Q: The target is L-rhamnose mutarotase from Actinomycetota, with this sequence: MDMKADVAKAAITRTMWRKKLDPTKVDEYINRHENIWPELFAAIKEQGVRNYSIFIDGDECIGYLEHDNIAEHARANAVPTQLSIDWENSMRPLSADKISEDQGMRRNLKLVFYVE

The starting minibinder is: NNRKGYLPSEFIPLFTYAEKLEDAVKGEMGNTEEAKEIYEKLKKIKKLRKQIENSDDVKEQPKLSLKALALIEEIEKLLFEWRKSQ

This is the structural model for those sequences.
Amino acid sequence: MDMKADVAKAAITRTMWRKKLDPTKVDEYINRHENIWPELFAAIKEQGVRNYSIFIDGDECIGYLEHDNIAEHARANAVPTQLSIDWENSMRPLSADKISEDQGMRRNLKLVFYVE
Amino acid sequence: NNRKGYLPSEFIPLFTYAEKLEDAVKGEMGNTEEAKEIYEKLKKIKKLRKQIENSDDVKEQPKLSLKALALIEEIEKLLFEWRKSQ
């Protein structure tokens, strides 16, 4: 018997994260995304991520994305690829470096309202 | 609320799904005796998330994420069986 898809798995999941950038490296952060690695761009498109958008206000960085099937994404990304690890490591120096406050790491925001 | 490390982006889908499962269990099963085992597994998943957030060890993080995935799969099975019995 198939473990039937959970209703939560069938719905589009909308994810928003935020982090702080090093304020002296905001232009570099923007440039790195304008010149994103072609293989990373392809990987994002193949993963079933939709409408991935990154917004910047000063040193505040906000990302929005959608998952068509978060359960499938969860299984596929339980072990990160070397490509993903390499990208994150290359980008980490551009984030704020105050570890105790961890503002340079991404934080998920809670979705509290949505109208289709 | 954790004021230490935050979840690396590659693990966001895994723990976002765990949160969706928790919401489903709370809404459908509430505080039933059958939900108790699921809530214990959800506590373990949250602990694993904190361990990943507090680690820079590239070799350990995947091991922790796979443990969380296994617990998620156990919760899926328990929730499926409970739904089938309703």
């Amino acid at each position: 018997m198939d473990m039937k898809a959970d209703v939560a798995k069938a719905a589009i999941t909308r994810t928003m994260w935020r982090k702080k950038l090093d304020p002296t490296k905001v232009d570099e952060y923007i440039n790195r995304h304008e010149n994103i690695w072609p293989e990373l761009f392809a990987a994002i498109k193949e993963q079933g991520v939709r409408n991935y958008s990154i917004f910047i206000d000063g040193d505040e960085c906000i990302g929005y994305l959608e998952h068509d099937n978060i359960a499938e994404h969860a299984r596929a990304n339980a072990v990160p690829t070397q490509l993903s690890i390499d990208w994150e490591n290359s980008m980490r120096p551009l984030s704020a470096d105050k570890i105790s406050e961890d503002q340079g790491m991404r934080r998920n925001l809670k979705l509290v309202f949505y109208v289709e | 609320n954790n004021r230490k490390g935050y979840l690396p982006s590659e693990f966001i889908p895994l723990f976002t799904y765990a949160e969706k499962l928790e919401d489903a269990v709370k809404g459908e099963m509430g505080n039933t005796e059958e939900a108790k085992e699921i809530y214990e597994k959800l506590k373990k998943i949250k602990k694993l998330r904190k361990q990943i957030e507090n680690s820079d060890d590239v070799k350990e993080q995947p091991k922790l994420s796979l443990k969380a995935l296994a617990l998620i799969e156990e919760i899926e099975k328990l929730l499926f069986e409970w739904r089938k019995s309703q």

A: All structures and binding outcomes here are computed predictions, with nothing measured experimentally.

Q: The first round is Lys4Asn, in a binder loop where the lysine only grazes target Asp102. What happens?

A: Predicted binding is essentially unchanged, so the starting design remains the current lead. Asn4 finds no lasting partner, and binder Tyr6 and Leu14 lose contact with target Met105 and Ala74, respectively. The lysine probably contributes little in this pose.

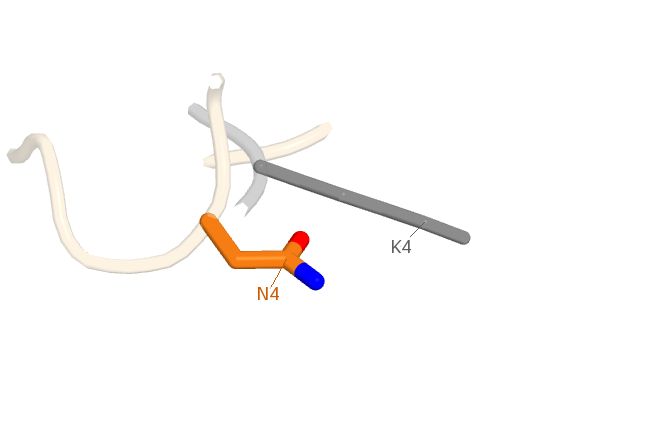
Lys4Asn, with the old side chain gray and the new one orange; target residues, blue in other close-ups, are too distant to appear. In every panel, a dashed line is a polar contact in that particular model; the discussion ignores those that don't recur across predictions.

Q: What about Ile12Asn in the binder's first helix? The isoleucine brushes target Thr15, Trp17, Arg106 and Asn108.

A: It is predicted to be harmless, but is not kept. The binder shifts, leaving Asn12 just touching target Arg106. Binder Glu19 gains a hydrogen bond to target Asn108, while binder Glu10 and Phe11 leave target Pro80, so gains and losses may cancel.

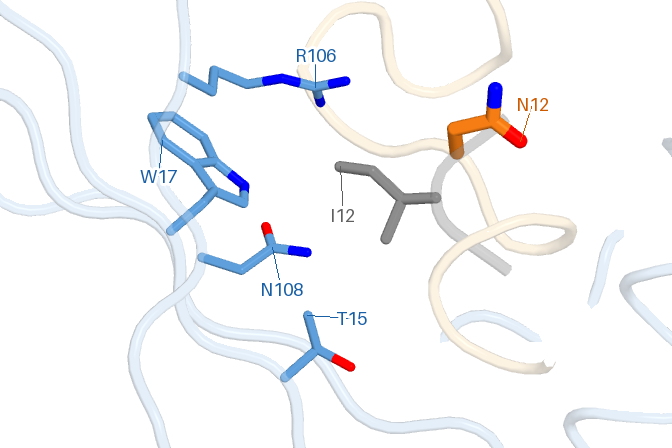
Ile12Asn beside target Thr15, Trp17, Arg106 and Asn108.

Q: Next come Tyr6Ala and Arg83Tyr. The binder's loop tyrosine rests against target Met105 and Arg106, and its third-helix arginine forms a salt bridge with target Asp6. How does the pair fare?

A: The modelled interaction gets weaker, and the pair is dropped. The variant has no reliable pose, so its contacts are unknown. Losing the loop's aromatic ring or the charge pair could each be responsible.

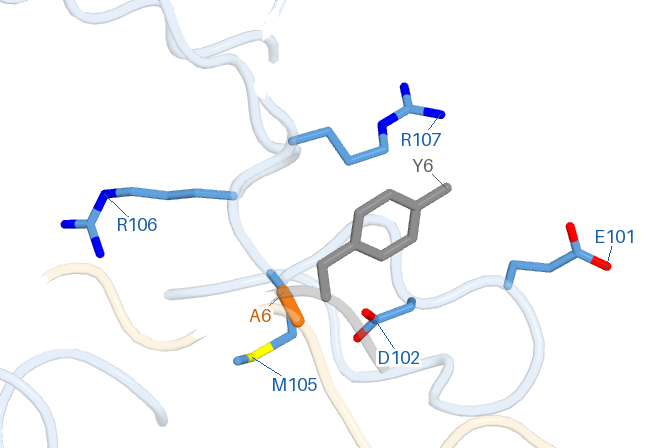
Tyr6Ala laid onto the earlier pose, near target Met105 and Arg106.

Q: And Ser65Gly with Phe80Ile, both in the third helix? Binder Ser65 lies against target Ala78 and hydrogen-bonds to its backbone, while binder Phe80 covers target Met1 and Met3.

A: Predicted binding stays about level, and the current lead stands. Gly65 makes no stable contact, but Ile80 and binder Leu21 both reach target Val7. That new nonpolar packing may offset what is lost.

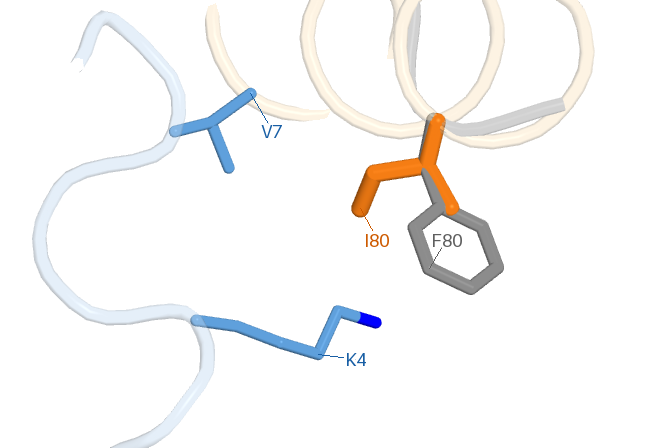
Phe80Ile with target Lys4 and Val7.

Q: Ser9Asp and Phe11Met change the first helix. The serine hydrogen-bonds to target Glu88 and Arg106, and the phenylalanine sits against target Pro80. What follows?

A: The modelled interaction is about as strong as before, and neither is retained. Met11 still meets Pro80. Asp9 forms a salt bridge with target Arg106 and a hydrogen bond to target Tyr52, but its negative charge sits close to Glu88, which plausibly cancels the benefit.

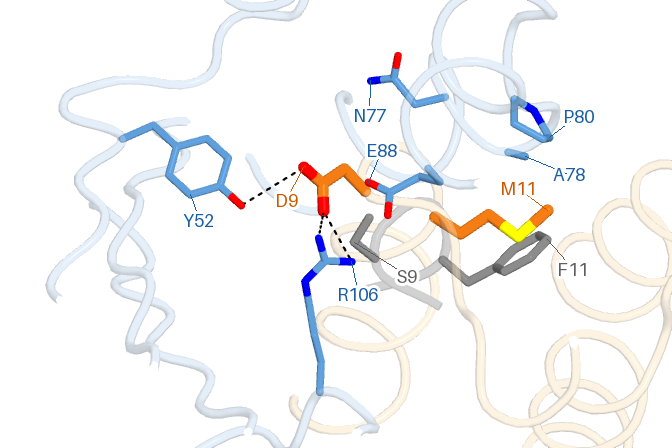
Ser9Asp and Phe11Met among target Tyr52, Pro80, Glu88 and Arg106.

Q: How about Ile12His with Tyr17Phe? Binder Ile12 has only its glancing contacts, while Tyr17, further along the helix, lies across target Ile70, Ala71 and Ala74.

A: Together they are predicted to be harmless, and the current lead stays. Phe17 covers the same patch, suggesting that the ring matters more than the hydroxyl. In a shifted pose, His12 hydrogen-bonds to the backbone of target Ala78, while binder Ser65 loses its own bond there.

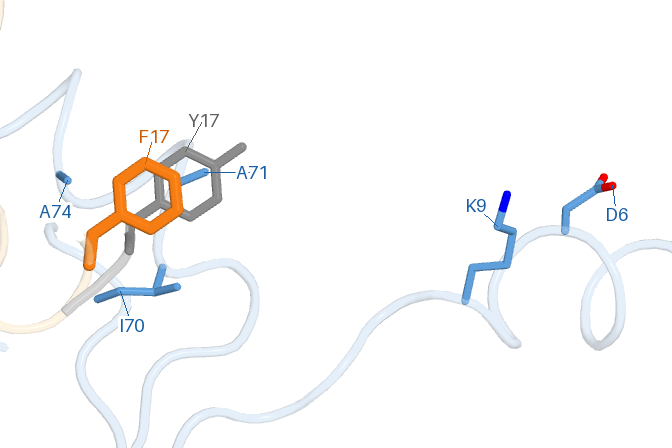
Tyr17Phe facing target Ile70, Ala71 and Ala74.

Q: Leu66Met and Phe80Tyr alter the third helix, where the leucine contacts target Val79 and the phenylalanine target Met1 and Met3. What is the result?

A: Predicted binding hardly moves, so neither carries forward. Met66 spans target Ala78 and Val79, while Tyr80 keeps only Met3. Both mutations largely preserve side-chain character, which may be why they are tolerated.

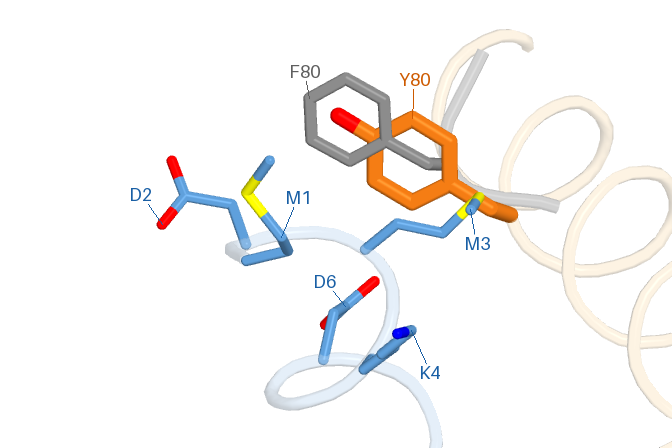
Phe80Tyr near target Met1, Met3 and Asp6.

Q: What do Tyr6Thr and Leu79Arg do? Binder Tyr6 leans on target Met105 and Arg106, whereas Leu79, in the third helix, has no consistent target partner.

A: They reduce predicted binding and are discarded. The binder cannot be placed with confidence. Both variants lacking Tyr6 have now lost ground, hinting that its ring matters, but each carries a second mutation that could be to blame.

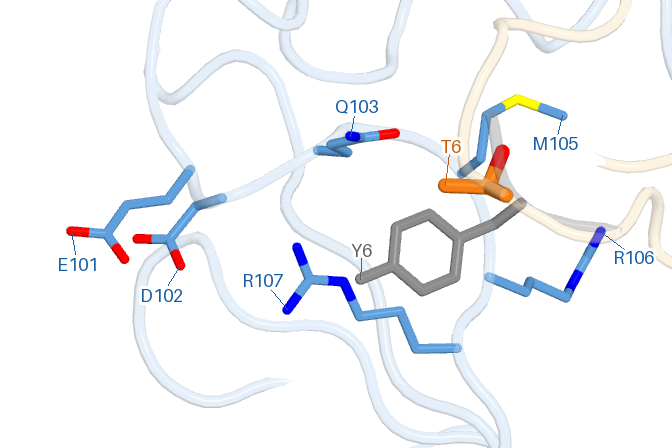
Tyr6Thr with target Glu101, Met105 and Arg106.

Q: Pro62Asp and Leu69Phe also sit in the third helix. The proline skims target Ala78, Val79 and Pro80, and the leucine presses against target Arg75 and Ala78. How does this round go?

A: The pair is predicted to be harmful and is left behind. No dependable pose emerges. A charge beside a nonpolar patch could be costly, as could a bulky ring at position 69, but the effects cannot be separated.

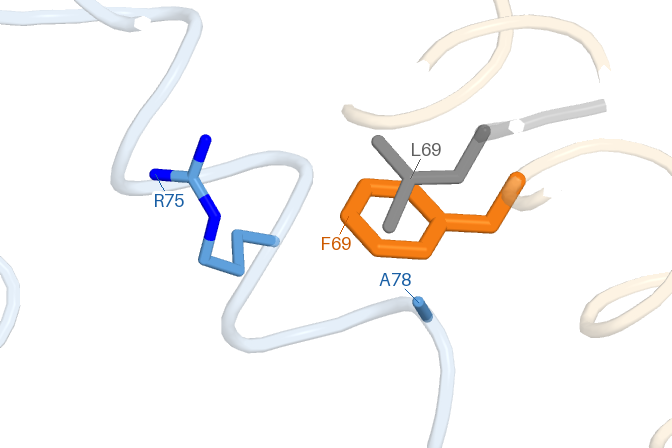
Leu69Phe beside target Arg75 and Ala78.

Q: And Pro62Ile alone, replacing that same proline at the edge of target Ala78, Val79 and Pro80?

A: The modelled interaction gets much stronger, and this becomes the current lead. Ile62 settles against Val79 and Pro80, and binder Glu10 gains packing with target Glu88. The branched hydrophobic side chain probably fills space that proline leaves open, and removing a proline may also steady the helix.

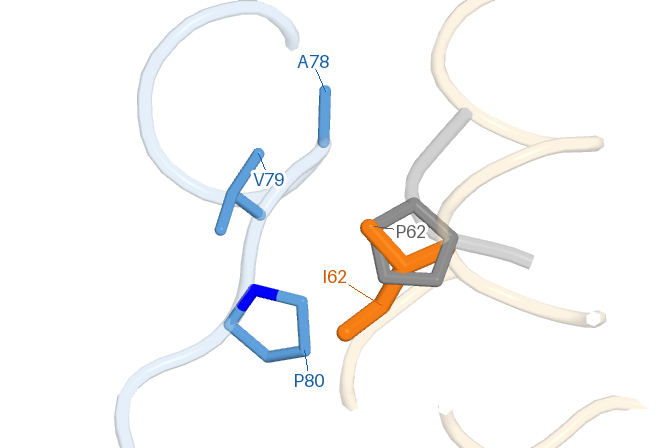
Pro62Ile with target Ala78, Val79 and Pro80.

Q: On that design, what about Ile12Lys with Thr16Ser? Binder Ile12 now rests on target Trp17 and Arg106. Binder Thr16 contacts target Ile70 and hydrogen-bonds to target Asn108.

A: Predicted binding is reduced, so both are dropped. The pose moves, and Lys12 only grazes target Arg106, Arg107 and Asn108. Ser16 keeps the hydrogen bond but loses Ile70. Positive charge near the arginines, the missing threonine methyl group, or both could explain it.

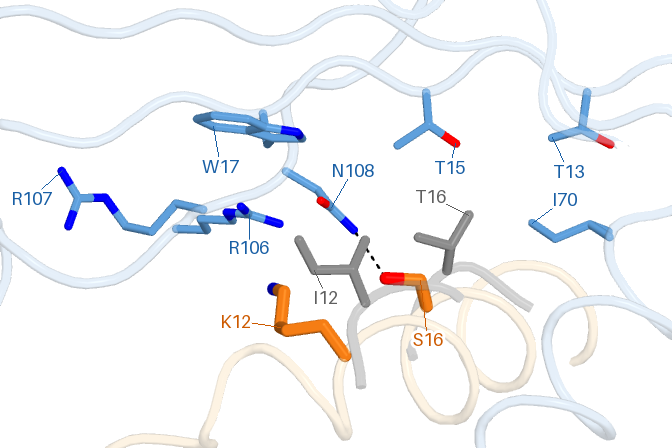
Ile12Lys and Thr16Ser among target Trp17, Ile70, Arg106 and Asn108.

Q: What if binder Ile12, against target Trp17 and Arg106, changes alone, as Ile12Gln?

A: That is predicted to be harmless, though the current lead keeps isoleucine. Gln12 lightly touches target Arg106 and Asn108. Binder Glu10 reaches target Ile85 and binder Glu19 hydrogen-bonds to Asn108, perhaps compensating for the lost packing.

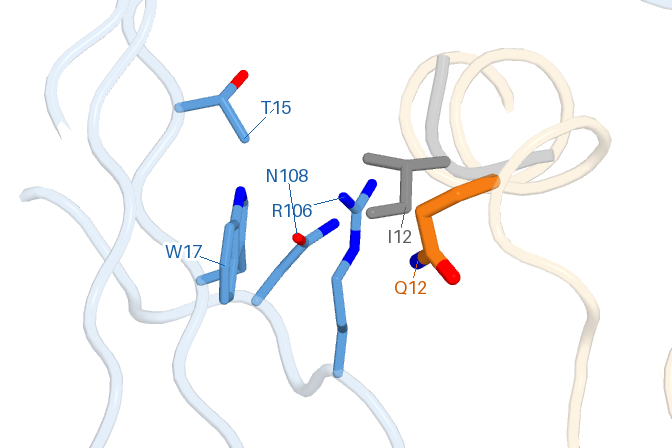
Ile12Gln near target Thr15, Trp17, Arg106 and Asn108.

Q: Next are Asn2Lys and Ser65Ala. The binder's loop asparagine just reaches target Arg92, and the serine still hydrogen-bonds to the backbone of target Ala78. What is predicted?

A: There is no real change in the modelled interaction, and neither is adopted. Lys2 skims target Arg92 and Asp97, while Ala65 only brushes Ala78. As with glycine earlier, the serine's hydrogen bond appears dispensable.

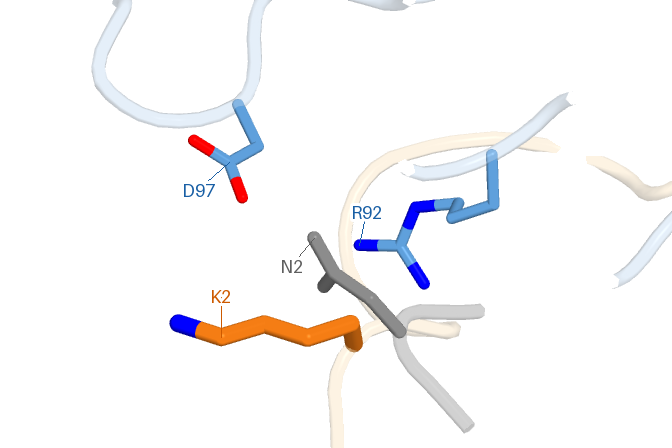
Asn2Lys with target Arg92 and Asp97.

Q: How does Leu14Phe fare? This first-helix leucine sits against target Ala74.

A: The modelled interaction gets weaker, so leucine stays. Phe14 contacts both target Ala74 and Ala78, but binder Thr16 comes away from target Ile70. The larger ring may keep the helix from seating closely, even as it touches more of the target itself.

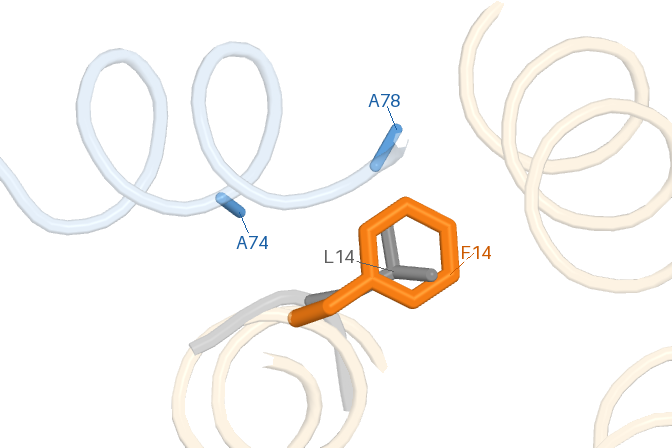
Leu14Phe facing target Ala74 and Ala78.

Q: What about Glu10Tyr with Arg83Lys? The first-helix glutamate lies against target Pro80 and the like-charged Glu88. The arginine now only grazes target Asp6 and Val7.

A: Predicted binding is improved, and both join Ile62 in the current lead. Tyr10 spreads across target Pro80, Ser84, Ile85 and Glu88, while Lys83 scarcely reaches Asp6. Binder Lys4 also meets target Glu101, and binder Tyr6 hydrogen-bonds to target Arg106. Trading charge repulsion for broad aromatic packing is the likely reason, although this round does not isolate it.

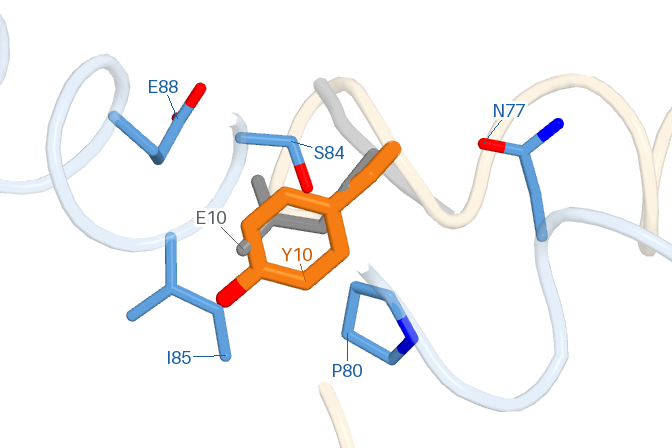
Glu10Tyr with target Pro80, Ser84, Ile85 and Glu88.

Q: Ile12Gln returns on this background, where the isoleucine rests on target Trp17. What happens here?

A: Again predicted binding is about the same, and the mutation is not kept. Gln12 just touches target Asn108. Binder Glu73 gains a salt bridge with target Arg75, while the new contacts of binder Lys4 and Tyr6 disappear, possibly an even trade.

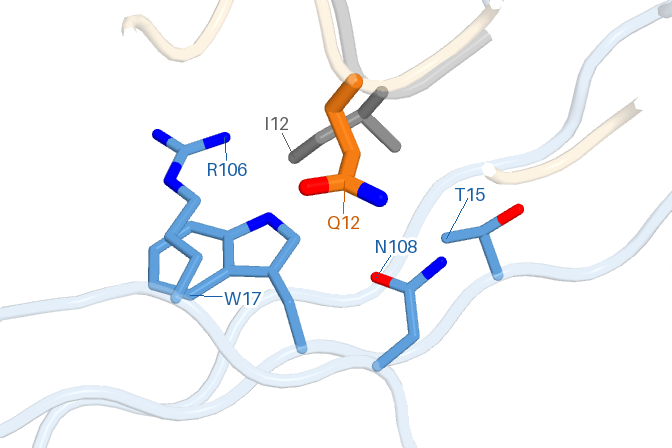
Ile12Gln beside target Thr15, Trp17, Arg106 and Asn108.

Q: And Leu7Pro with Pro13Asp? The loop leucine brushes target Arg106, and the first-helix proline nestles against target His67 and His73.

A: This combination is predicted to be harmful, leaving the current lead in place. Asp13 hydrogen-bonds to both histidines and Pro7 meets target Met105, yet binder Tyr6 loses its packing on target Glu88 and its bond to Arg106. Proline may reshape the loop unfavorably, or burying aspartate may cost more than its bonds repay.

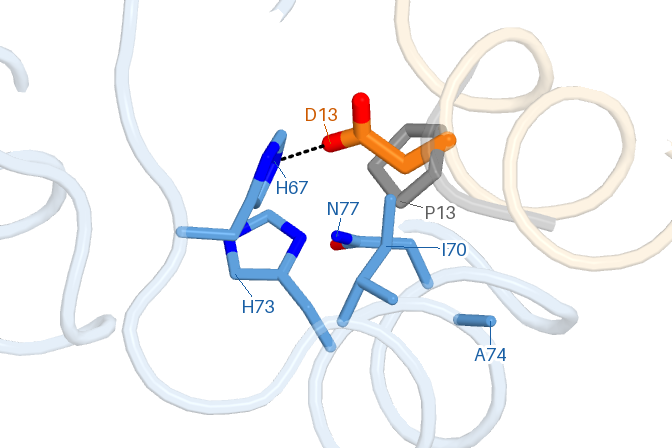
Pro13Asp near target His67, Ile70 and His73.

Q: What of Arg3Lys and Lys83Arg? Binder Arg3, in the loop, skims target Asp97 and Lys98, and binder Lys83 skims target Asp6.

A: The modelled interaction holds about steady, and neither is taken up. Lys3 grazes target Ile99 and Arg83 lies against target Val7, while some packing elsewhere is lost. Restoring arginine without evident cost supports Tyr10 as the main source of the earlier gain.

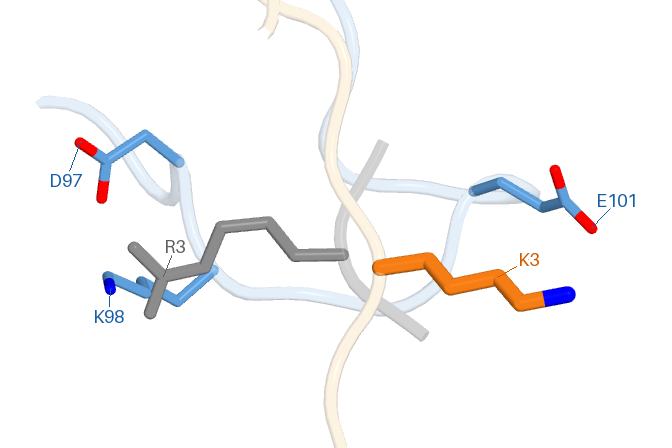
Arg3Lys with target Asp97, Lys98 and Glu101.

Q: Which design comes out best overall?

A: The one carrying Pro62Ile, Glu10Tyr and Arg83Lys. Its predicted binding is greatly improved over the start, and its interface is modelled with confidence. Its sequence is: NNRKGYLPSYFIPLFTYAEKLEDAVKGEMGNTEEAKEIYEKLKKIKKLRKQIENSDDVKEQIKLSLKALALIEEIEKLLFEWKKSQ

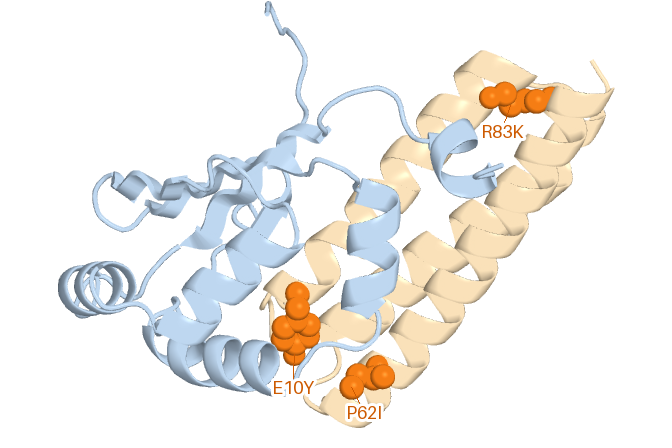
The whole final complex, with the target pale blue, the binder pale orange and the side chains that differ from the start as orange spheres.

Q: So what does this target want from a binder?

A: The predictions favor hydrophobic coverage around target Val79 and Pro80. The clearest evidence is for a branched nonpolar residue, isoleucine, at binder position 62. An uncharged aromatic at position 10 appears to extend that coverage toward target Ile85 and Glu88.

In the binder's first helix, the favored design has Pro13 against target His67 and His73, Leu14 on target Ala74, and Thr16 and an aromatic residue 17 on target Ile70. Its loop Tyr6 hydrogen-bonds to target Glu88 and Arg106. In the third helix, nonpolar residues 66, 69 and 80 meet target Val79, Ala78 and Met3, and binder Glu76 pairs with target Arg75. Binder position 65 tolerates other small residues, and position 12 accepts neutral polar ones.

The predictions argue against phenylalanine at binder position 14. Less firmly, because the mutations come in pairs, they disfavor a small residue at 6, proline at 7 with aspartate at 13, lysine at 12 with serine at 16, and aspartate at 62 with phenylalanine at 69. Overall, they reward well-fitted packing more than added hydrogen bonds or salt bridges.